Nanobody designs against the secondary thiamine-phosphate synthase enzyme of Pyrobaculum calidifontis

The starting design was a 116-residue nanobody, modelled against this enzyme mainly through CDR2 and CDR3. Every structure and outcome here reflects a structure prediction model's view, not a laboratory measurement.

Target sequence: MDVMKVHVEEFTVATRAREDIVVVTEQVERVVARSGVKNGIVLIYLPHATAIVTANENEPRLREDILNKLRALFPRGAGYRHDEIDDNANAHLANLFTGFHLVMPVVGGRLRRGTWQEVMVIEMDGPRTRTIVVVVLGE

Starting nanobody: EVKLVESGGGLVQPGGSLRLSCAASGSISSLRVIGWYRQTPGKQRDLVADILSSGIINYGDSVKGRFTISRDNTKNTVYLQMNSLKPEDTAVYYCYGEDWSDRRYWGQGTQVTVSS

Numbering is sequential along each chain, rather than by an antibody scheme, and residues belong to the nanobody unless marked as the target's. CDR2 lay against target strands: D50 and N58 hydrogen-bonded to target T129 and T12, while L52 and I56 rested on target T12 and E10. In CDR1, R32 reached target H48 and T131. In CDR3, D102 bonded to the target's H48–T50 loop and R130, E98 paired with target R128, R103 with target D86, and R104 with target D87 and D125.

Each mutant was built on, and compared with, the best design so far, called the reference.

1. E98R/R104L had a strongly unfavorable predicted effect on binding. E98 had formed a salt bridge with target R128, and R104 had formed two with target aspartates. The mutant could not be placed reliably, so its contacts were unknown. Facing one arginine with another while removing a second charged group plausibly spoiled the charge pairing, but the two CDR3 replacements were not separated.

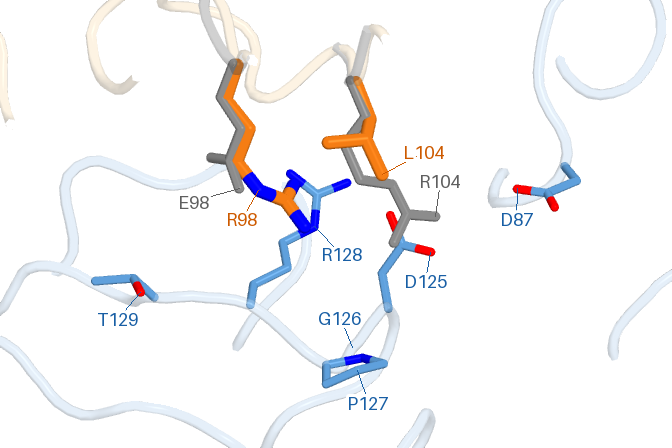
E98R/R104L overlaid on the earlier design's pose near target D87, D125 and R128, with old side chains gray, new ones orange and target residues blue. The close-ups each come from a single predicted structure, whose polar contacts are dashed; the text counts only contacts that most of the models share.

2. Y96N/D102E/R104P appeared detrimental to binding in the prediction, and its pose was uncertain. Y96 had only grazed target R128, whereas D102 had bonded to target H48, A49, T50, R128 and R130. Glutamate keeps the charge but may overreach such a close network, and proline removes the charge of R104 while constraining CDR3. Any of the three could have contributed.

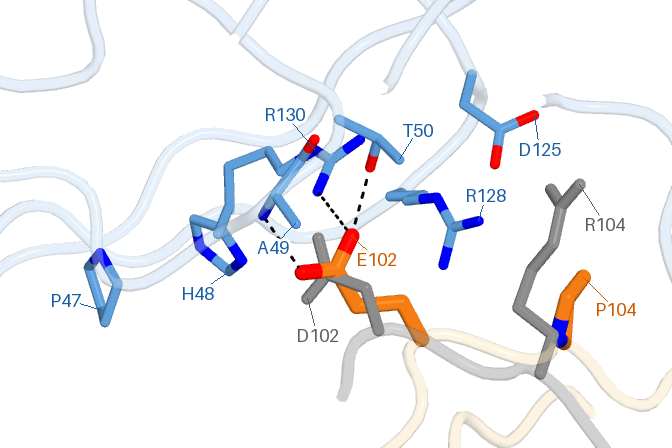
D102E and R104P beside target H48, T50, D125, R128 and R130.

3. V33T/E98D/S101N was predicted to be a stronger binder than the reference, and took its place. The shorter D98 kept the salt bridge to target R128 without packing against it. N101 newly brushed target H92, while CDR1 position 33 had no consistent contact before or after. R32 traded its hydrogen bond to target T131 for bonds to target H48 and the P47 backbone, and Q44 settled against target A17. CDR3 may have seated better, though no single replacement could be credited.

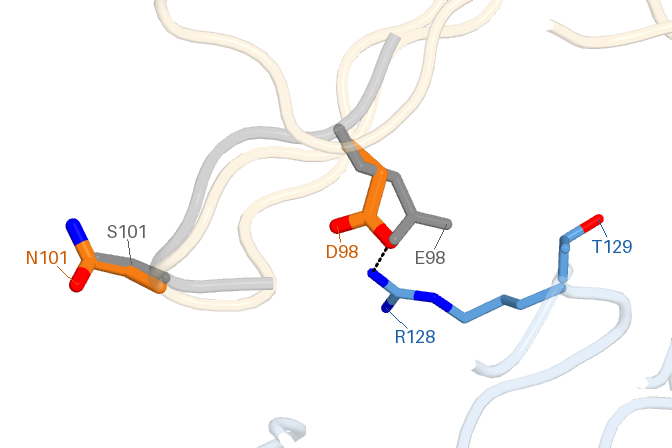
E98D and S101N with target R128 and T129.

4. For S54P, the computed binding outcome against the reference was a loss. The CDR2 serine had lightly touched target E10; proline made no lasting contact, although L52 gained packing on target T129. So small a contact explained little. The position may need a small polar group, or a backbone freer than proline allows.

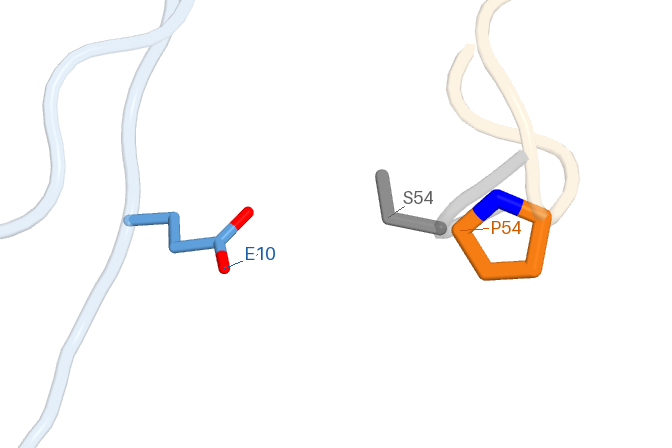
S54P beside target E10.

5. The predicted effect of L52N on binding was favorable, and it became the reference. By this stage leucine only skimmed target T12, T129 and T131. Asparagine hydrogen-bonded to target E10, and neighboring S54 gained a bond to the same glutamate. Q44 also exchanged its packing on target A17 for a bond to the target R16 backbone. This lone replacement suggested that a strand surface of threonines and glutamate suits a compact hydrogen-bonding group better than a loosely fitted hydrocarbon.

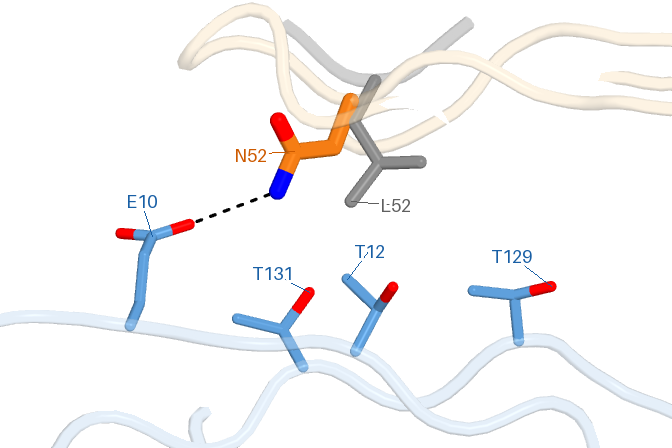
L52N among target E10, T12, T129 and T131.

6. D50E/Y96W appeared severely detrimental to modelled binding. D50 had both packed against and hydrogen-bonded to target T129, which Y96 touched only lightly. No dependable pose emerged for the mutant. Both replacements enlarged side chains beside the same threonine, so crowding was a reasonable but unconfirmed explanation.

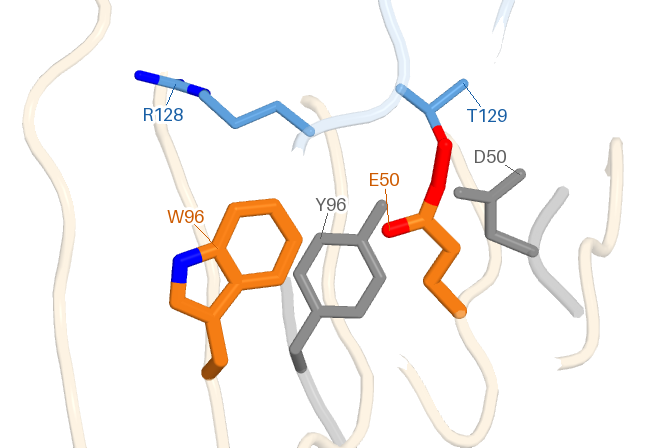
D50E/Y96W near target R128 and T129.

7. D98E/R103A was expected to bind more weakly than the reference. Restoring glutamate preserved the salt bridge to target R128 and brought back packing there. Alanine, however, gave up the salt bridge from R103 to target D86, and Q44 lost its bond to the target R16 backbone. The missing charge pair was the most visible cost, although the change at 98 may also have mattered.

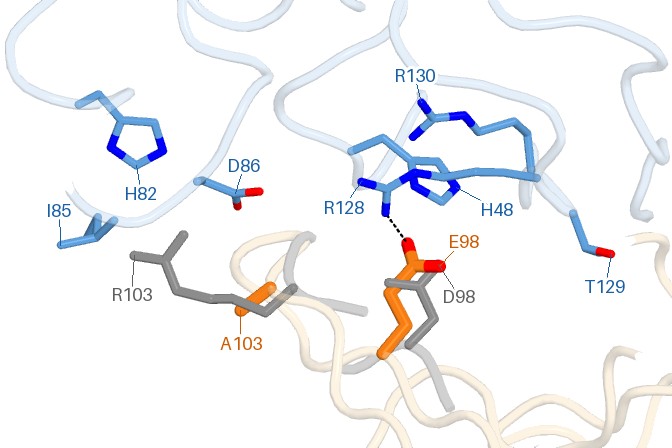
D98E/R103A with target I85, D86 and R128.

8. R32T/R103Y/R104Q came out as a loss in predicted binding. T32 lacked the arginine's bonds to target P47 and H48. Y103 lay against target D86 without a salt bridge, and Q104 gave up the pairing with target D125, merely brushing target P127 and R128. The Q44 backbone contact also went. Removing positive charges near target R128 and R130, and gaining a bond from N52 to target T131, evidently did not compensate.

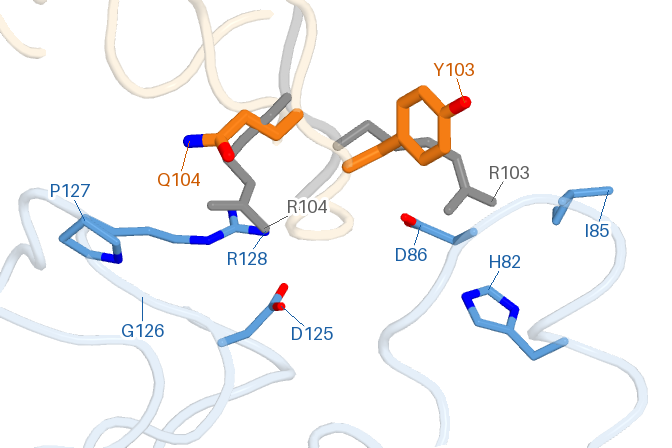
R103Y and R104Q near target D86, D125, P127 and R128.

9. R32L/Y96I had a favorable computed effect on binding and was carried forward as the reference. L32 surrendered the arginine's hydrogen bonds and only grazed target P47, H48 and T131, but it no longer held a positive charge near target R130. I96 lost the tyrosine's faint contact with target T129. N52 gained a bond to target T131, while the Q44 bond and the salt bridge from R104 to target D125 disappeared. Relief of repulsion may have helped, but the preceding mutant shared that relief and the N52 bond, so the contacts did not fully explain the gain.

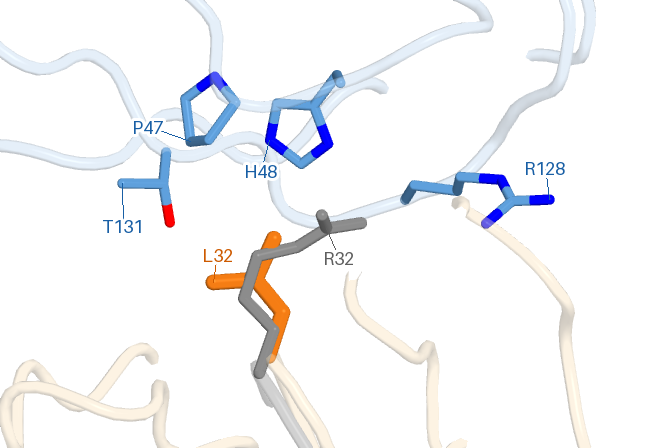
R32L near target P47, H48, R128 and T131.

10. I56V/R103K appeared to harm predicted binding. Isoleucine had spanned target E10, F11 and T12, while valine, one carbon smaller, reached only the threonine. Lysine kept the positive charge but just brushed target I85 and D86, with no salt bridge. Both conservative replacements thus thinned the interface, suggesting that reach and shape mattered as well as chemical class.

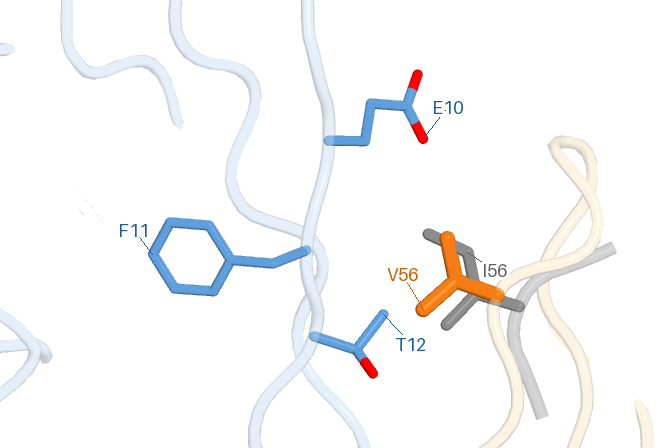
I56V against target E10, F11 and T12.

11. S54Y was modelled as a weaker binder than the reference. Tyrosine packed against target E10 and T131 but lost the serine's hydrogen bond to that glutamate, and W100 in CDR3 came away from target P47. The added ring apparently did not repay the polar contact, and its bulk may have shifted the nanobody.

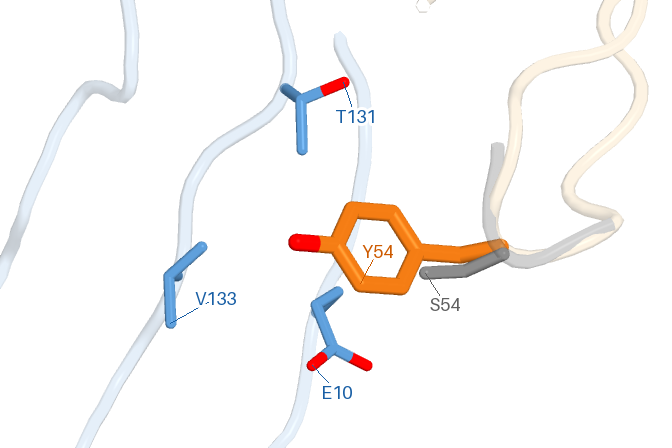
S54Y beside target E10, T131 and V133.

12. The predicted outcome for S54Y/N58H, set against the same reference, was a large loss. Y54 again rested on target E10 in place of a hydrogen bond, and W100 again left target P47. H58 abandoned the asparagine's bond to target T12 and packed on target V13 and A14. Since S54Y alone had cost less, N58H probably added to the damage, leaving CDR2 without two hydrogen bonds to this strand.

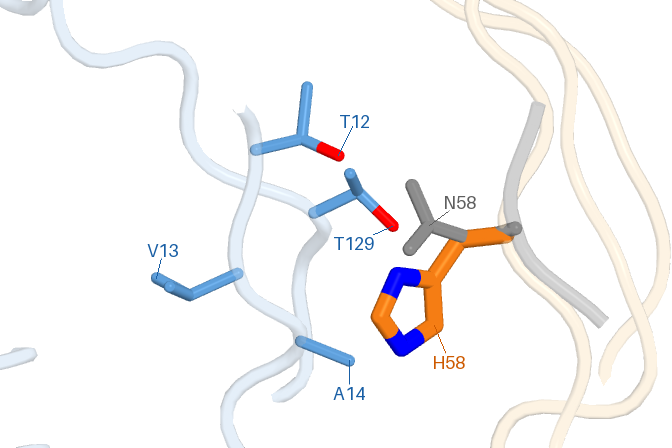
N58H near target T12, V13 and A14.

13. N52S/S54H/D102F had a strongly unfavorable effect on computed binding, and yielded no trustworthy pose. In CDR2, N52 and S54 had bonded to target T131 and E10. Phenylalanine at 102 could supply neither the aspartate's side-chain hydrogen bonds to the target H48–T50 loop nor its charge for target R130. That made D102F a likely contributor, though both CDR2 contacts were altered too.

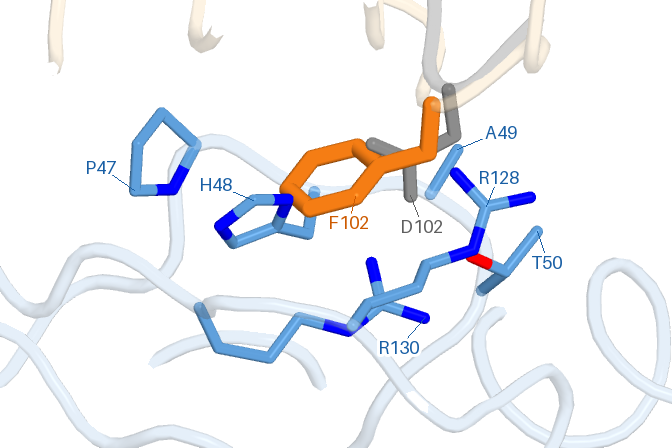
D102F overlaid on the earlier design's pose, with target H48, A49, T50 and R130.

14. D50N/R103Q appeared detrimental to predicted binding. N50 retained both the hydrogen bond and the packing at target T129, whereas Q103 made only glancing contact with target D86. The broken salt bridge was the clearer explanation, consistent with the earlier replacements at 103, but a cost from neutralizing D50 could not be excluded.

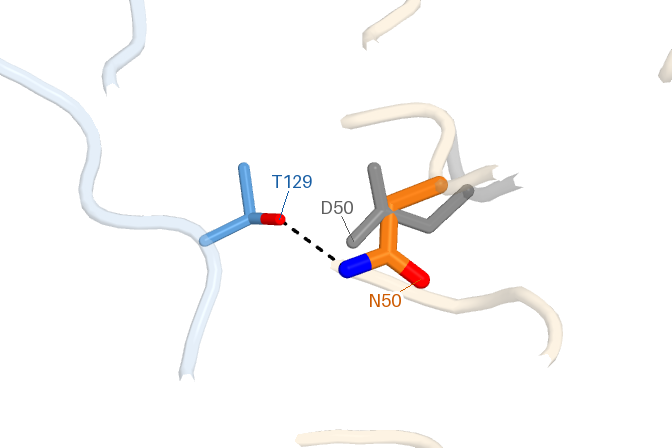
D50N beside target T129.

15. L32D/S54N was predicted to bind less well than the reference. D32 stayed lightly in touch with target H48 and T131 but left target P47, and formed no salt bridge to target R130. N54 preserved the bond to target E10. Elsewhere, N52 lost its bond to target T131, I56 its packing on target F11, and W100 its packing on target P47. These scattered losses suggested a shifted fit that could not be assigned to either replacement.

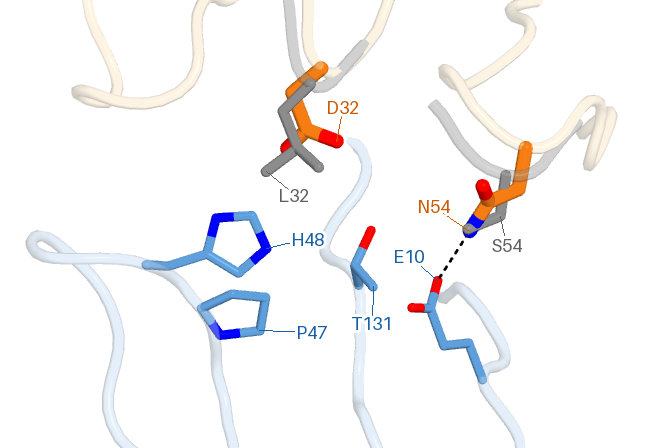
L32D/S54N with target E10, P47, H48 and T131.

16. For I56L/D102S, the modelled binding outcome was a loss. Leucine covered target E10, F11 and T12 as isoleucine had. S102 kept bonds to target T50 and the backbones of target A49 and R128, but lost target H48 and the salt bridge to target R130. The contacts pointed toward position 102, where a hydroxyl reproduced only part of the carboxylate's network.

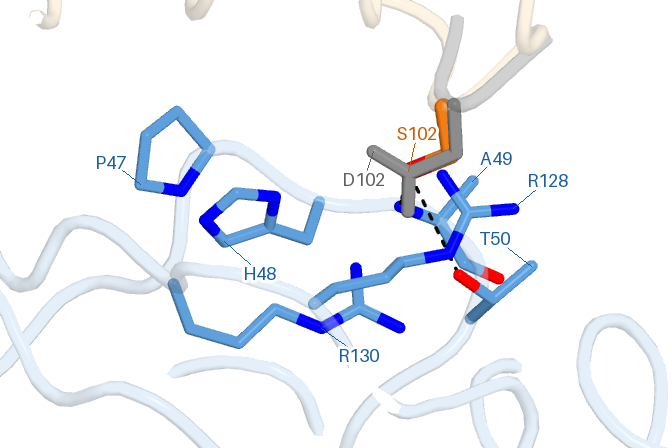
D102S among target H48, A49, T50, R128 and R130.

The best design overall was mutant 9, which carried R32L/V33T/L52N/Y96I/E98D/S101N. It was predicted to bind far better than the start, with a confidently modelled interface.

Final nanobody: EVKLVESGGGLVQPGGSLRLSCAASGSISSLLTIGWYRQTPGKQRDLVADINSSGIINYGDSVKGRFTISRDNTKNTVYLQMNSLKPEDTAVYYCIGDDWNDRRYWGQGTQVTVSS

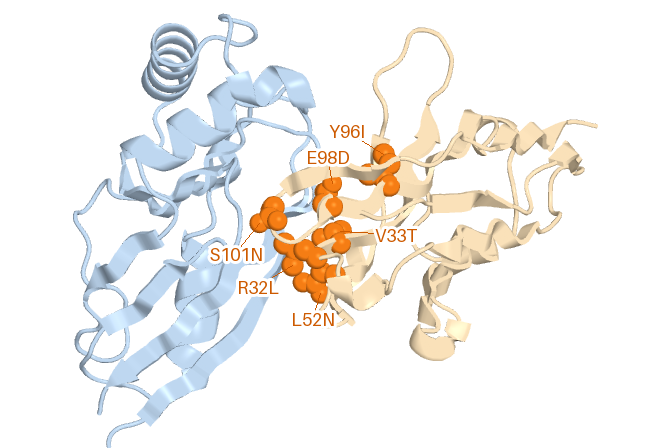
The final complex, with the target pale blue, the nanobody pale orange and side chains that differ from the start as orange spheres.

In CDR3, the predictions favored D102 for the target's H48–T50 loop and R130, an acid at 98 for target R128, and arginine at 103 for target D86. Every mutant that replaced D102 or R103 fared worse, though always with other replacements present. W100 packed on target P47, while R104 and framework Y37 bonded to the target P127 backbone.

Along the target strands, the predictions favored compact polar side chains: D50 for target T129, N52 for target T12 and T131, S54 for target E10, and N58 for target T12. Beside them, position 56 suited an aliphatic residue long enough to span target E10 to T12. Leucine at 32 and isoleucine at 96 were favored as a pair despite making little contact.

The clearest things to avoid, on these predictions, were proline or tyrosine at 54 and, probably, histidine at 58. Evidence from combined replacements also argued against extra bulk at 50, positive charge at 98, and even conservative departures from D102 and R103.